# Mutations in a nanobody modelled against epoxyqueuosine reductase QueH

The target was epoxyqueuosine reductase QueH from Bacteroidales.

Target sequence: MYDFSKIEIPEGAQQVVLHTCCAPCSSAIIKALQSRGVRVIVFFYNPNIHPIEEYNRRKAEIVRYAQSNDIPFFDGDYDAEQWFEHIKGYEEAPERGERCARCFELRLMKTAAFAQAMGVRYFATTLASSRWKSLTQIEAAGRKAESTFEGTCFWHRNWRKDGLQELRQQIILQEGFYNQTYCGCVFSQESGERKKRQQ

Starting nanobody, numbered sequentially along the chain: QVQLQESGGGLVQPGGSLRLSCAASGSLDSIGQFGWYRQPPGKQREWVATILKSGFTLYADSVKGRFAISRDNAKNTVYLQMNDLKPEDTAVYYCNALNGGSWSWGQGTQVTVSS

A model of the two together, with the target as the first chain:
């Protein structure tokens, strides 16, 4: 049994809305937080994922996990056209550039709005469990969202630390989760294919 | 495939009560989650309440203390008891169910709260 006592639980954080982009990252965070007495509410909002078959594949895995583990699941809808309009003009931006910053902003803004509507103070994101994403950009997006939706607080940390990366790898093997090669958006897909070929 | 049918809507005076039902039928597995949503006139659909297979419940702040969601697993039916109804509760109410990784939605039932 992993020891997650080093994860600091904010005062009053008996519940958290967890923005979820994939099953491997969310399942490890959920298991660790539940062992600490925190109820996790899954909010799936990833309009960046294309094509729709990839979106459905990722959603289906987290839905299955949530249902098997009695975890509330909420669908933020696909909203793909809203995402394309939101990142318009930044299609050629590099990874971790302005496209990614705007992508995180859109997703965390809706997550904070959802947390506020539920009366849940804390929200967090599985984006912060990826070594390929900028923790600084994620924090900026989360802080903007919390300042917009009164009564919410972005719970930001490196969600790979304190045993979570190891647990994630174990769960991937146990569940046979899909191994993703790109963040989900069409503009990052070519980079993922190049990385796969180089390995 | 799961089909959902809501019932129990109607016209009620402010302060009154209604009980909505939503019966699930078709190719049922264990339904992990039922929810109630509503669409007020001219507004977007909004979440109202959720109940898990375990019986754990969640409510939107606007209905806490007035509405109660429950489920009867033997009948594959979810209920919404609505008390102390207000004009702002006027909406078409929809249920949904998460069965085997797929959402199913009902066609809706009208609730009108008017003096």
């Amino acid at each position: 049994m992993y020891d997650f006592s080093k994860i600091e639980i904010p005062e009053g954080a008996q519940q958290v809305v967890l923005h979820t982009c994939c099953a491997p990252c969310s399942s490890a965070i959920i298991k660790a937080l539940q062992s600490r007495g925190v109820r996790v509410i899954v909010f799936f909002y990833n309009p960046n994922i294309h094509p729709i078959e990839e979106y459905n594949r990722r959603k289906a895995e987290i839905v299955r996990y949530a249902q098997s583990n009695d975890i509330p699941f909420f669908d933020g809808d696909y909203d793909a056209e809203q995402w394309f309009e939101h990142i318009k003009g930044y299609e050629e931006a590099p990874e971790r550039g302005e496209r990614c910053a705007r992508c995180f902003e859109l997703r965390l803004m809706k997550t904070a709005a959802f947390a506020q509507a539920m009366g849940v103070r804390y929200f967090a994101t599985t984006l912060a469990s990826s070594r390929w994403k900028s923790l600084t950009q994620i924090e900026a997006a989360g802080r903007k969202a919390e300042s917009t939706f009164e009564g919410t607080c972005f719970w930001h940390r490196n969600w790979r630390k304190d045993g979570l990366q190891e647990l994630r790898q174990q769960i991937i093997l146990q569940e046979g989760f899909y191994n993703q090669t790109y963040c989900g958006c069409v503009f990052s897909q070519e980079s993922g294919e190049r990385k796969k070929r180089q390995q | 495939q799961v089909q959902l049918q809501e019932s129990g809507g109607g016209l009620v005076q402010p302060g009154g009560s209604l009980r909505l039902s939503c019966a699930a039928s078709g190719s049922l597995d264990s339904i992990g989650q039922f929810g109630w949503y509503r669409q007020p006139p001219g507004k977007q659909r909004e979440w109202v309440a959720t109940i898990l297979k375990s019986g754990f419940t969640l409510y939107a702040d606007s209905v806490k203390g007035r509405f109660a969601i429950s489920r009867d697993n033997a009948k594959n039916t979810v209920y919404l008891q609505m008390n102390d109804l207000k004009p702002e509760d006027t909406a078409v109410y929809y249920c949904n169910a998460l069965n085997g990784g797929s959402w199913s939605w009902g066609q809706g039932t009208q609730v009108t709260v008017s003096s």

All structures and changes in binding were computed, not measured.

## Design 1: S102E

The first mutation replaced S102, a residue in the nanobody's CDR3 loop that had no stable contact with the target. The design ranked worse, and the starting sequence remained the working design. E102 made no lasting contact either, so the mutation added a negative charge without finding it a partner. The contacts did not account for the decline.

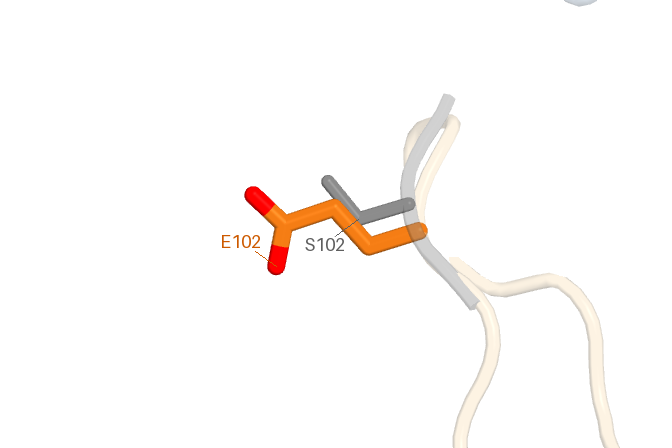
The S102E site, with the old side chain in gray and the new one in orange; target residues, blue in these close-ups, are too distant to appear here. Throughout, dashed lines are the polar contacts of just the one model drawn; some don't hold up in repeat predictions, and the text doesn't count them.

## Design 2: L98F

L98, also in CDR3, lay against V63 in a target helix and was changed to the larger, aromatic phenylalanine. Predicted affinity decreased. F98 kept the contact with V63 and also reached target Q67, but the wider contact brought no benefit. A flat, rigid ring may have fitted this helical surface less well than the branched leucine.

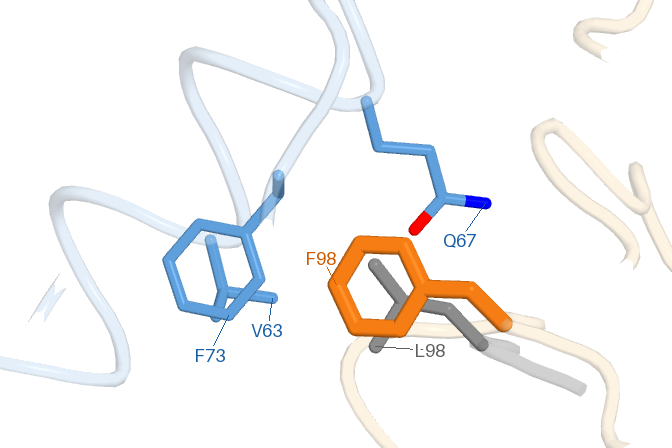
L98F, shown with target V63, Q67 and F73.

## Design 3: L52F

In CDR2, L52 rested on D70 and P72 of a target loop. With phenylalanine in its place, the design was far inferior by the score. The complex could not be modelled with confidence, so no contacts could be assigned to F52. One possibility was that the ring, although hydrophobic like leucine, was too bulky to sit against the loop.

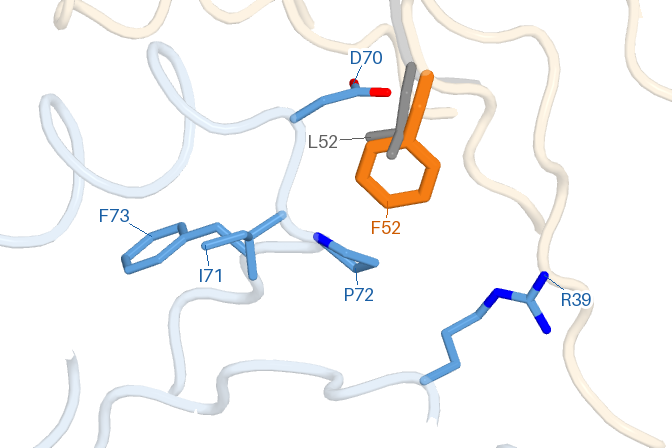
L52F beside target R39 and the stretch from D70 to F73.

## Design 4: G32R

G32 in CDR1 only grazed Q67 of the target helix, and this mutation gave it a long, positively charged side chain. The result was expected to be a weaker binder. R32 lay against Q67, while the hydrogen bond to that residue shifted from the backbone of nanobody S30 to the backbone of L98. The added contact may not have made up for the loss of glycine, which takes little room and permits backbone conformations that other residues disfavor.

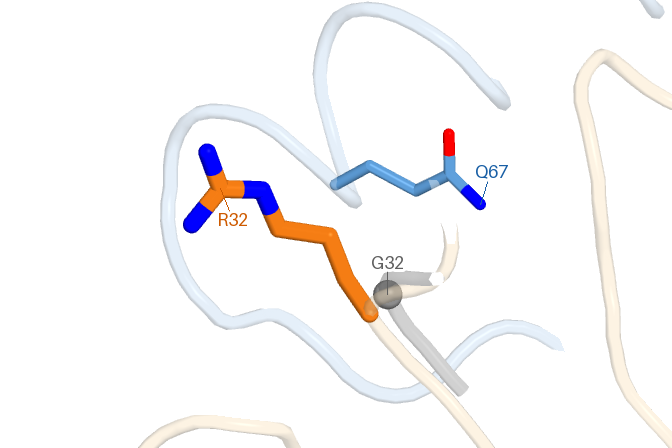
G32R and target Q67.

## Design 5: G32E

The same glycine, at the fringe of target Q67, was next changed to negatively charged glutamate. This design ranked far worse, and no reliable binding pose emerged. Since side chains of both charges had lowered the ranking, the small size or flexibility of glycine probably mattered. The larger penalty for glutamate might have reflected repulsion from nearby acidic target residues such as D70.

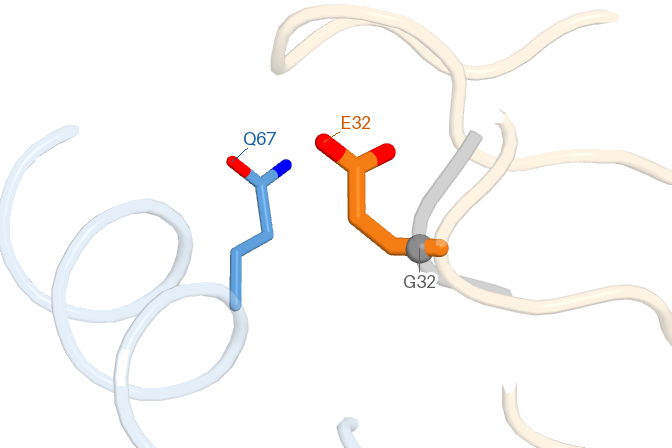
G32E and target Q67.

## Design 6: L52Y

Tyrosine, an aromatic residue with a hydroxyl group, replaced the CDR2 leucine that contacted target D70 and P72. Predicted affinity decreased sharply. As with phenylalanine, the placement of the nanobody became uncertain, which supported the inference that a ring did not suit this position.

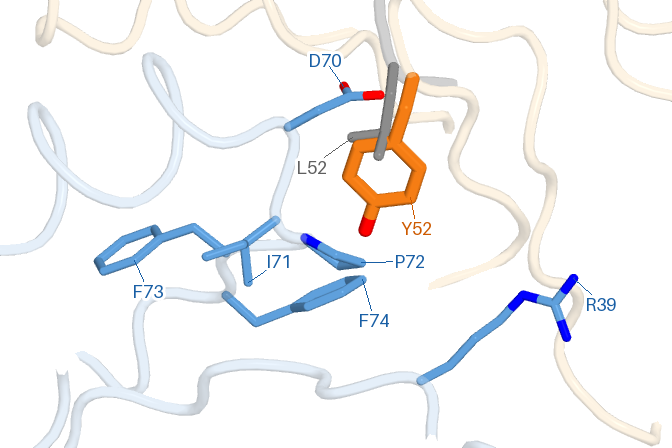
L52Y with target R39 and residues D70 to F74.

## Design 7: L52N

This mutation exchanged L52, with its packing on target D70 and P72, for a polar residue of similar size. The design was expected to be a much weaker binder.

N52 lay against D70 and hydrogen-bonded to both its side chain and its backbone, but it no longer touched P72. Elsewhere, the nanobody backbone gained hydrogen bonds from K53 to target D70 and from D61 to the backbone of target A117. Such bonds often yield little on an exposed surface, because they replace bonds to water. Here they apparently could not make up for the loss of nonpolar contact with the proline ring.

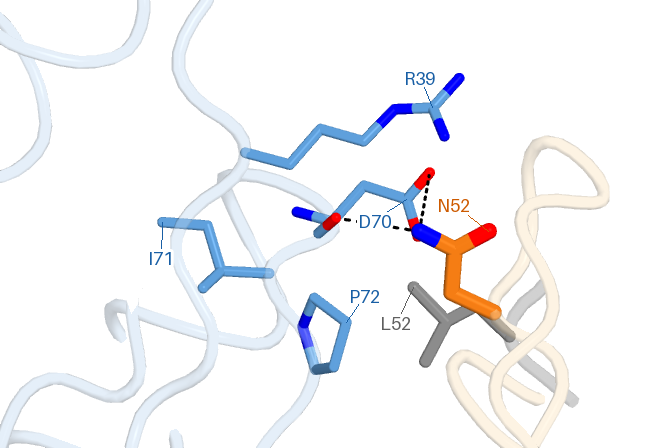
N52 and the original leucine near target R39, D70, I71 and P72.

## Design 8: S54Y

S54 in CDR2 formed hydrogen bonds to target D70 through its side chain and its backbone. Changing it to tyrosine gave a design that ranked far worse. Y54 merely brushed D70, and the hydrogen bonds were gone. Tyrosine also has a hydroxyl group, but carries it at the far end of a ring, probably too distant from the backbone to meet the carboxylate as serine had.

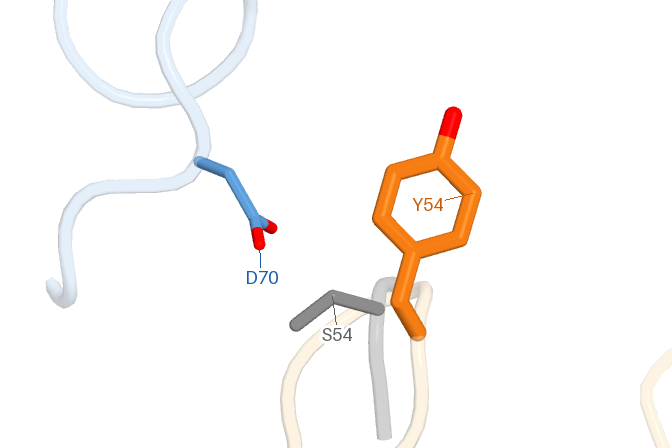
S54Y next to target D70.

## Design 9: G100K

G100 in CDR3, which had only marginal contact with target Q67, was mutated to lysine. The design was inferior by the score. K100 stayed just as peripheral to Q67, so the contacts offered no explanation. The loop may have lost useful flexibility with the glycine.

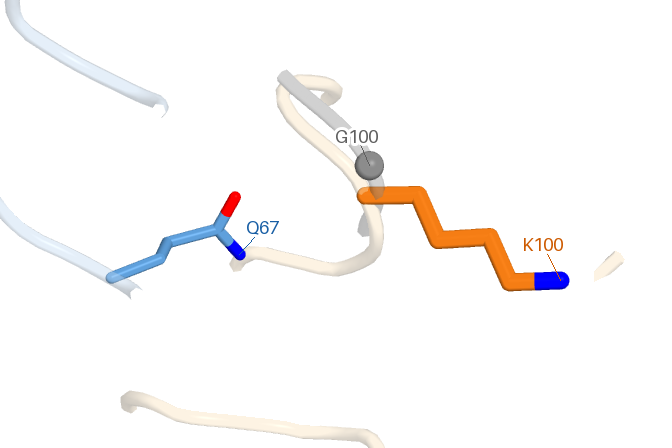
G100K and target Q67.

## Design 10: S54N

Asparagine, a fairly small residue able to donate hydrogen bonds, replaced the CDR2 serine bonded to target D70. A large decrease in predicted affinity followed. N54 hardly reached D70 and kept none of the bonding. Polarity alone was evidently not enough, and the site seemed to depend on where the donor group was held.

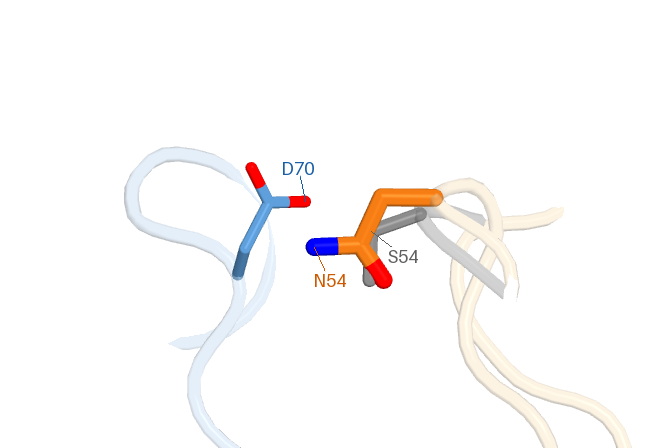
S54N next to target D70.

## Design 11: L52K

L52 was changed to lysine, placing a positive charge where the leucine had met the acidic D70 and the nonpolar P72 of the target. The design ranked far worse. No dependable pose was obtained, and so there was no evidence of a salt bridge to D70. With aromatic, polar and charged replacements all ranking far below leucine, the position appeared to need a compact aliphatic side chain.

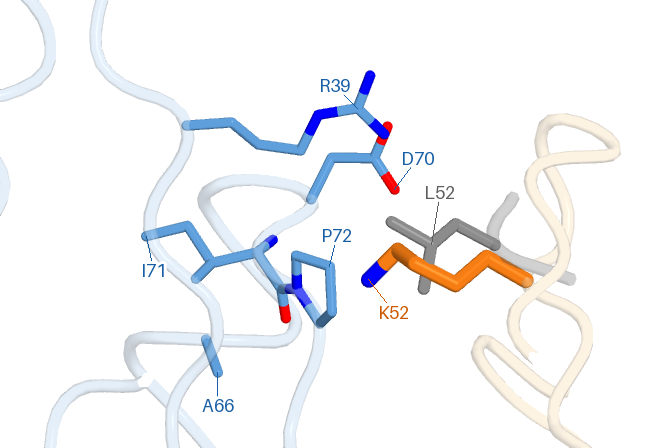
L52K among target R39, A66, D70, I71 and P72.

## Design 12: S54T

Threonine retained the hydroxyl group with which nanobody S54 bonded to target D70 and added only a methyl group. The design was far inferior by the score. T54 still formed a side-chain hydrogen bond to D70 and packed against it, but the backbone bond was lost. Taken with the tyrosine and asparagine results, this suggested a close fit in which even a little extra bulk disturbed the approach of CDR2 to D70.

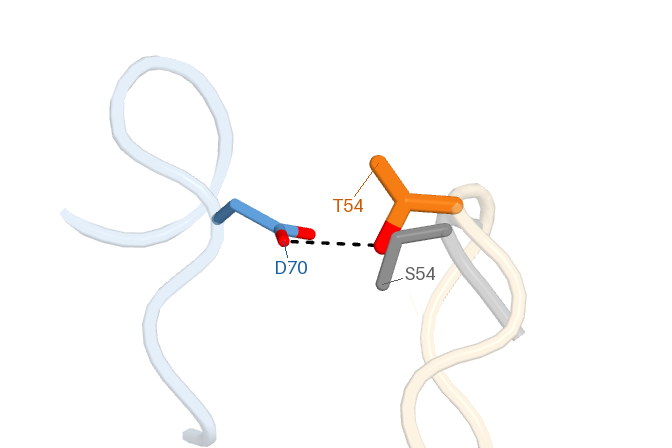
S54T next to target D70.

## Design 13: L98R

Arginine replaced the CDR3 leucine that lay on target V63. The resulting nanobody was expected to be a much weaker binder, and its position on the target could not be established with confidence. A long, charged side chain was probably a poor partner for valine, consistent with the smaller penalty seen for phenylalanine, which had at least kept the site nonpolar.

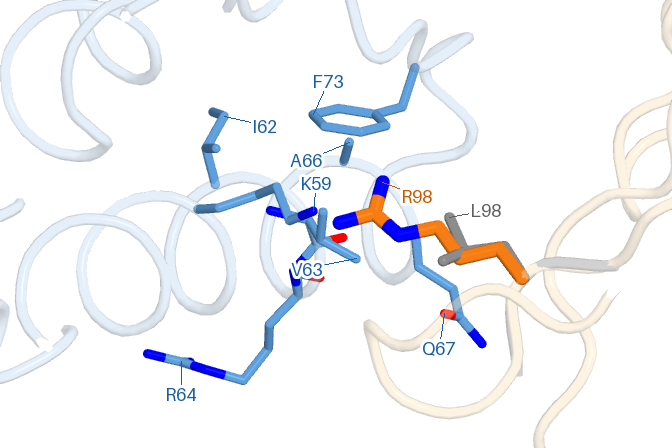
The L98R variant laid onto the working design's pose, with nearby target residues including K59, V63, R64, Q67 and F73.

## Design 14: N99K

N99 in CDR3 had no persistent contact with the target and was mutated to lysine. Predicted affinity increased, and this became the working design.

K99 itself only skimmed target Q67, and the clearer changes were in other nanobody residues. The backbone of L98 gained a hydrogen bond to Q67, the backbone of S30 lost its bond to that residue, and W103 came to rest on target D75. The lysine may therefore have acted indirectly, by changing how CDR3 settled on the target. The same exchange of bonds at Q67 had accompanied the lower ranking of G32R, so it was unlikely to explain the gain by itself.

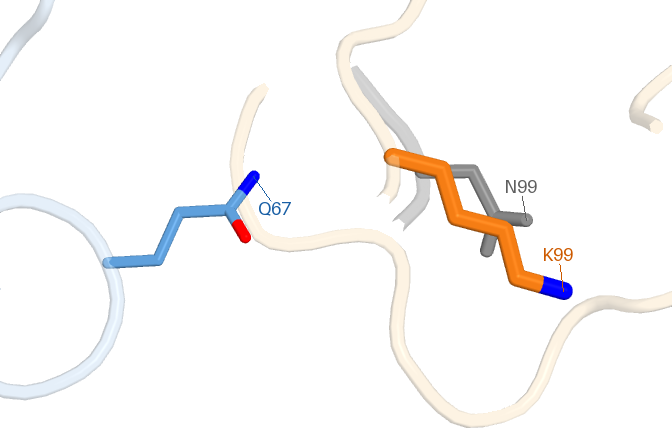
N99K and target Q67.

## Design 15: L98F

In the working design, which now carried N99K, L98 contacted target V63 and F73, and its backbone was hydrogen-bonded to Q67. Phenylalanine was tested again in this background, and the design ranked far worse.

F98 still touched V63 and F73, but the backbone bond to Q67 disappeared. Nanobody F56 also lost its contact with target P72, and W103 its contact with F73. The ring seemed to unsettle the interface well beyond its own site, which could explain why the penalty was larger than in the starting sequence. L98 was retained.

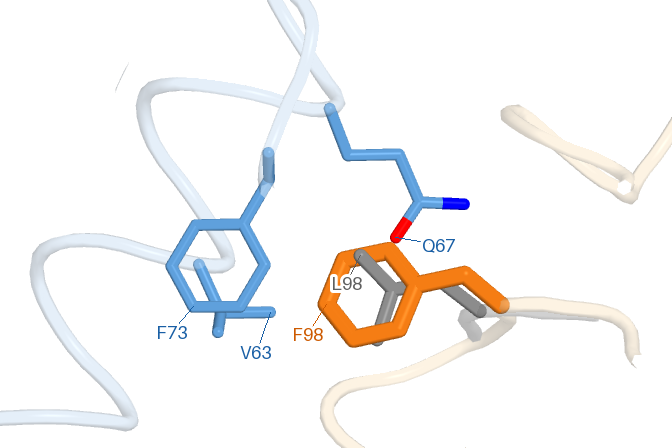
L98F in the N99K background, with target V63, Q67 and F73.

## Design 16: F56W

F56 in CDR2 lay against R39 in a target strand and P72 in the adjoining loop. It was enlarged to tryptophan, with N99K kept in place. The design ranked better and became the working design.

W56 had the same partners, R39 and P72, so no new contact accounted for the gain. The broader indole ring may have covered them more fully, as aromatic faces pair well with both arginine side chains and proline rings.

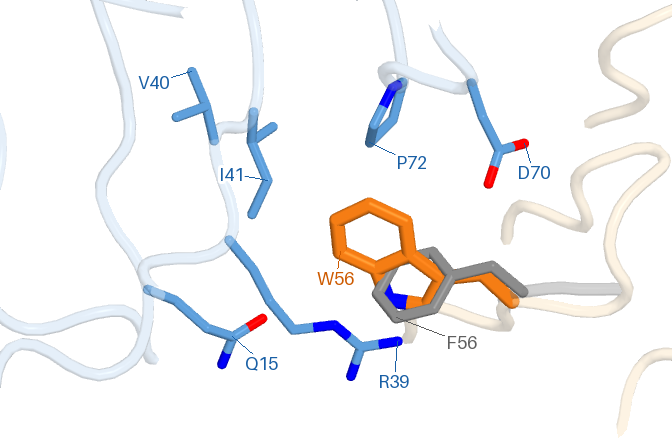
F56W with target Q15, R39, V40, I41, D70 and P72.

## The final design

The best design overall combined N99K and F56W. It ranked far better than the starting nanobody, and its interface was modelled with confidence.

Final sequence: QVQLQESGGGLVQPGGSLRLSCAASGSLDSIGQFGWYRQPPGKQREWVATILKSGWTLYADSVKGRFAISRDNAKNTVYLQMNDLKPEDTAVYYCNALKGGSWSWGQGTQVTVSS

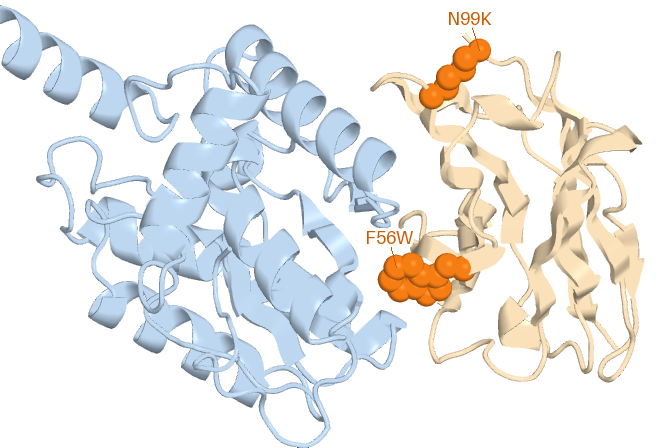
The final complex, with the target in pale blue, the nanobody in pale orange and the side chains of W56 and K99 as orange spheres.

## What the predictions favored for this target

The modelled interface centered on the target loop and strand from D70 to D75, and CDR2 carried much of it. The predictions favored a compact aliphatic leucine at nanobody position 52, against target D70, I71 and P72, and a small serine at 54, hydrogen-bonded to D70. At 56 they favored a large aromatic residue over R39 and P72, with tryptophan ahead of phenylalanine. In CDR3 they favored leucine at 98, against target V63 and F73 with its backbone bonded to Q67, and lysine over asparagine at the peripheral position 99.

Other nanobody residues contributed contacts but were never varied. W47, T50 and L58 gathered around target F74, with W47 also reaching F114 and M118, and L58 reaching I41 and P72. Q33 bonded to the backbone of target F73, and W103 lay on F73 and D75. In the framework, D61 and K64 bonded to the target backbone at A117 and M118, respectively.

The predictions disfavored aromatic, polar or charged replacements at nanobody position 52, anything tested that was larger than serine at 54, and phenylalanine or arginine at 98. They also ran against charged residues in place of G32 or G100, and against glutamate at 102. Overall, they favored preserving the close fit around target D70, P72 and V63 over adding bulk or hydrogen bonds at positions 52, 54 and 98.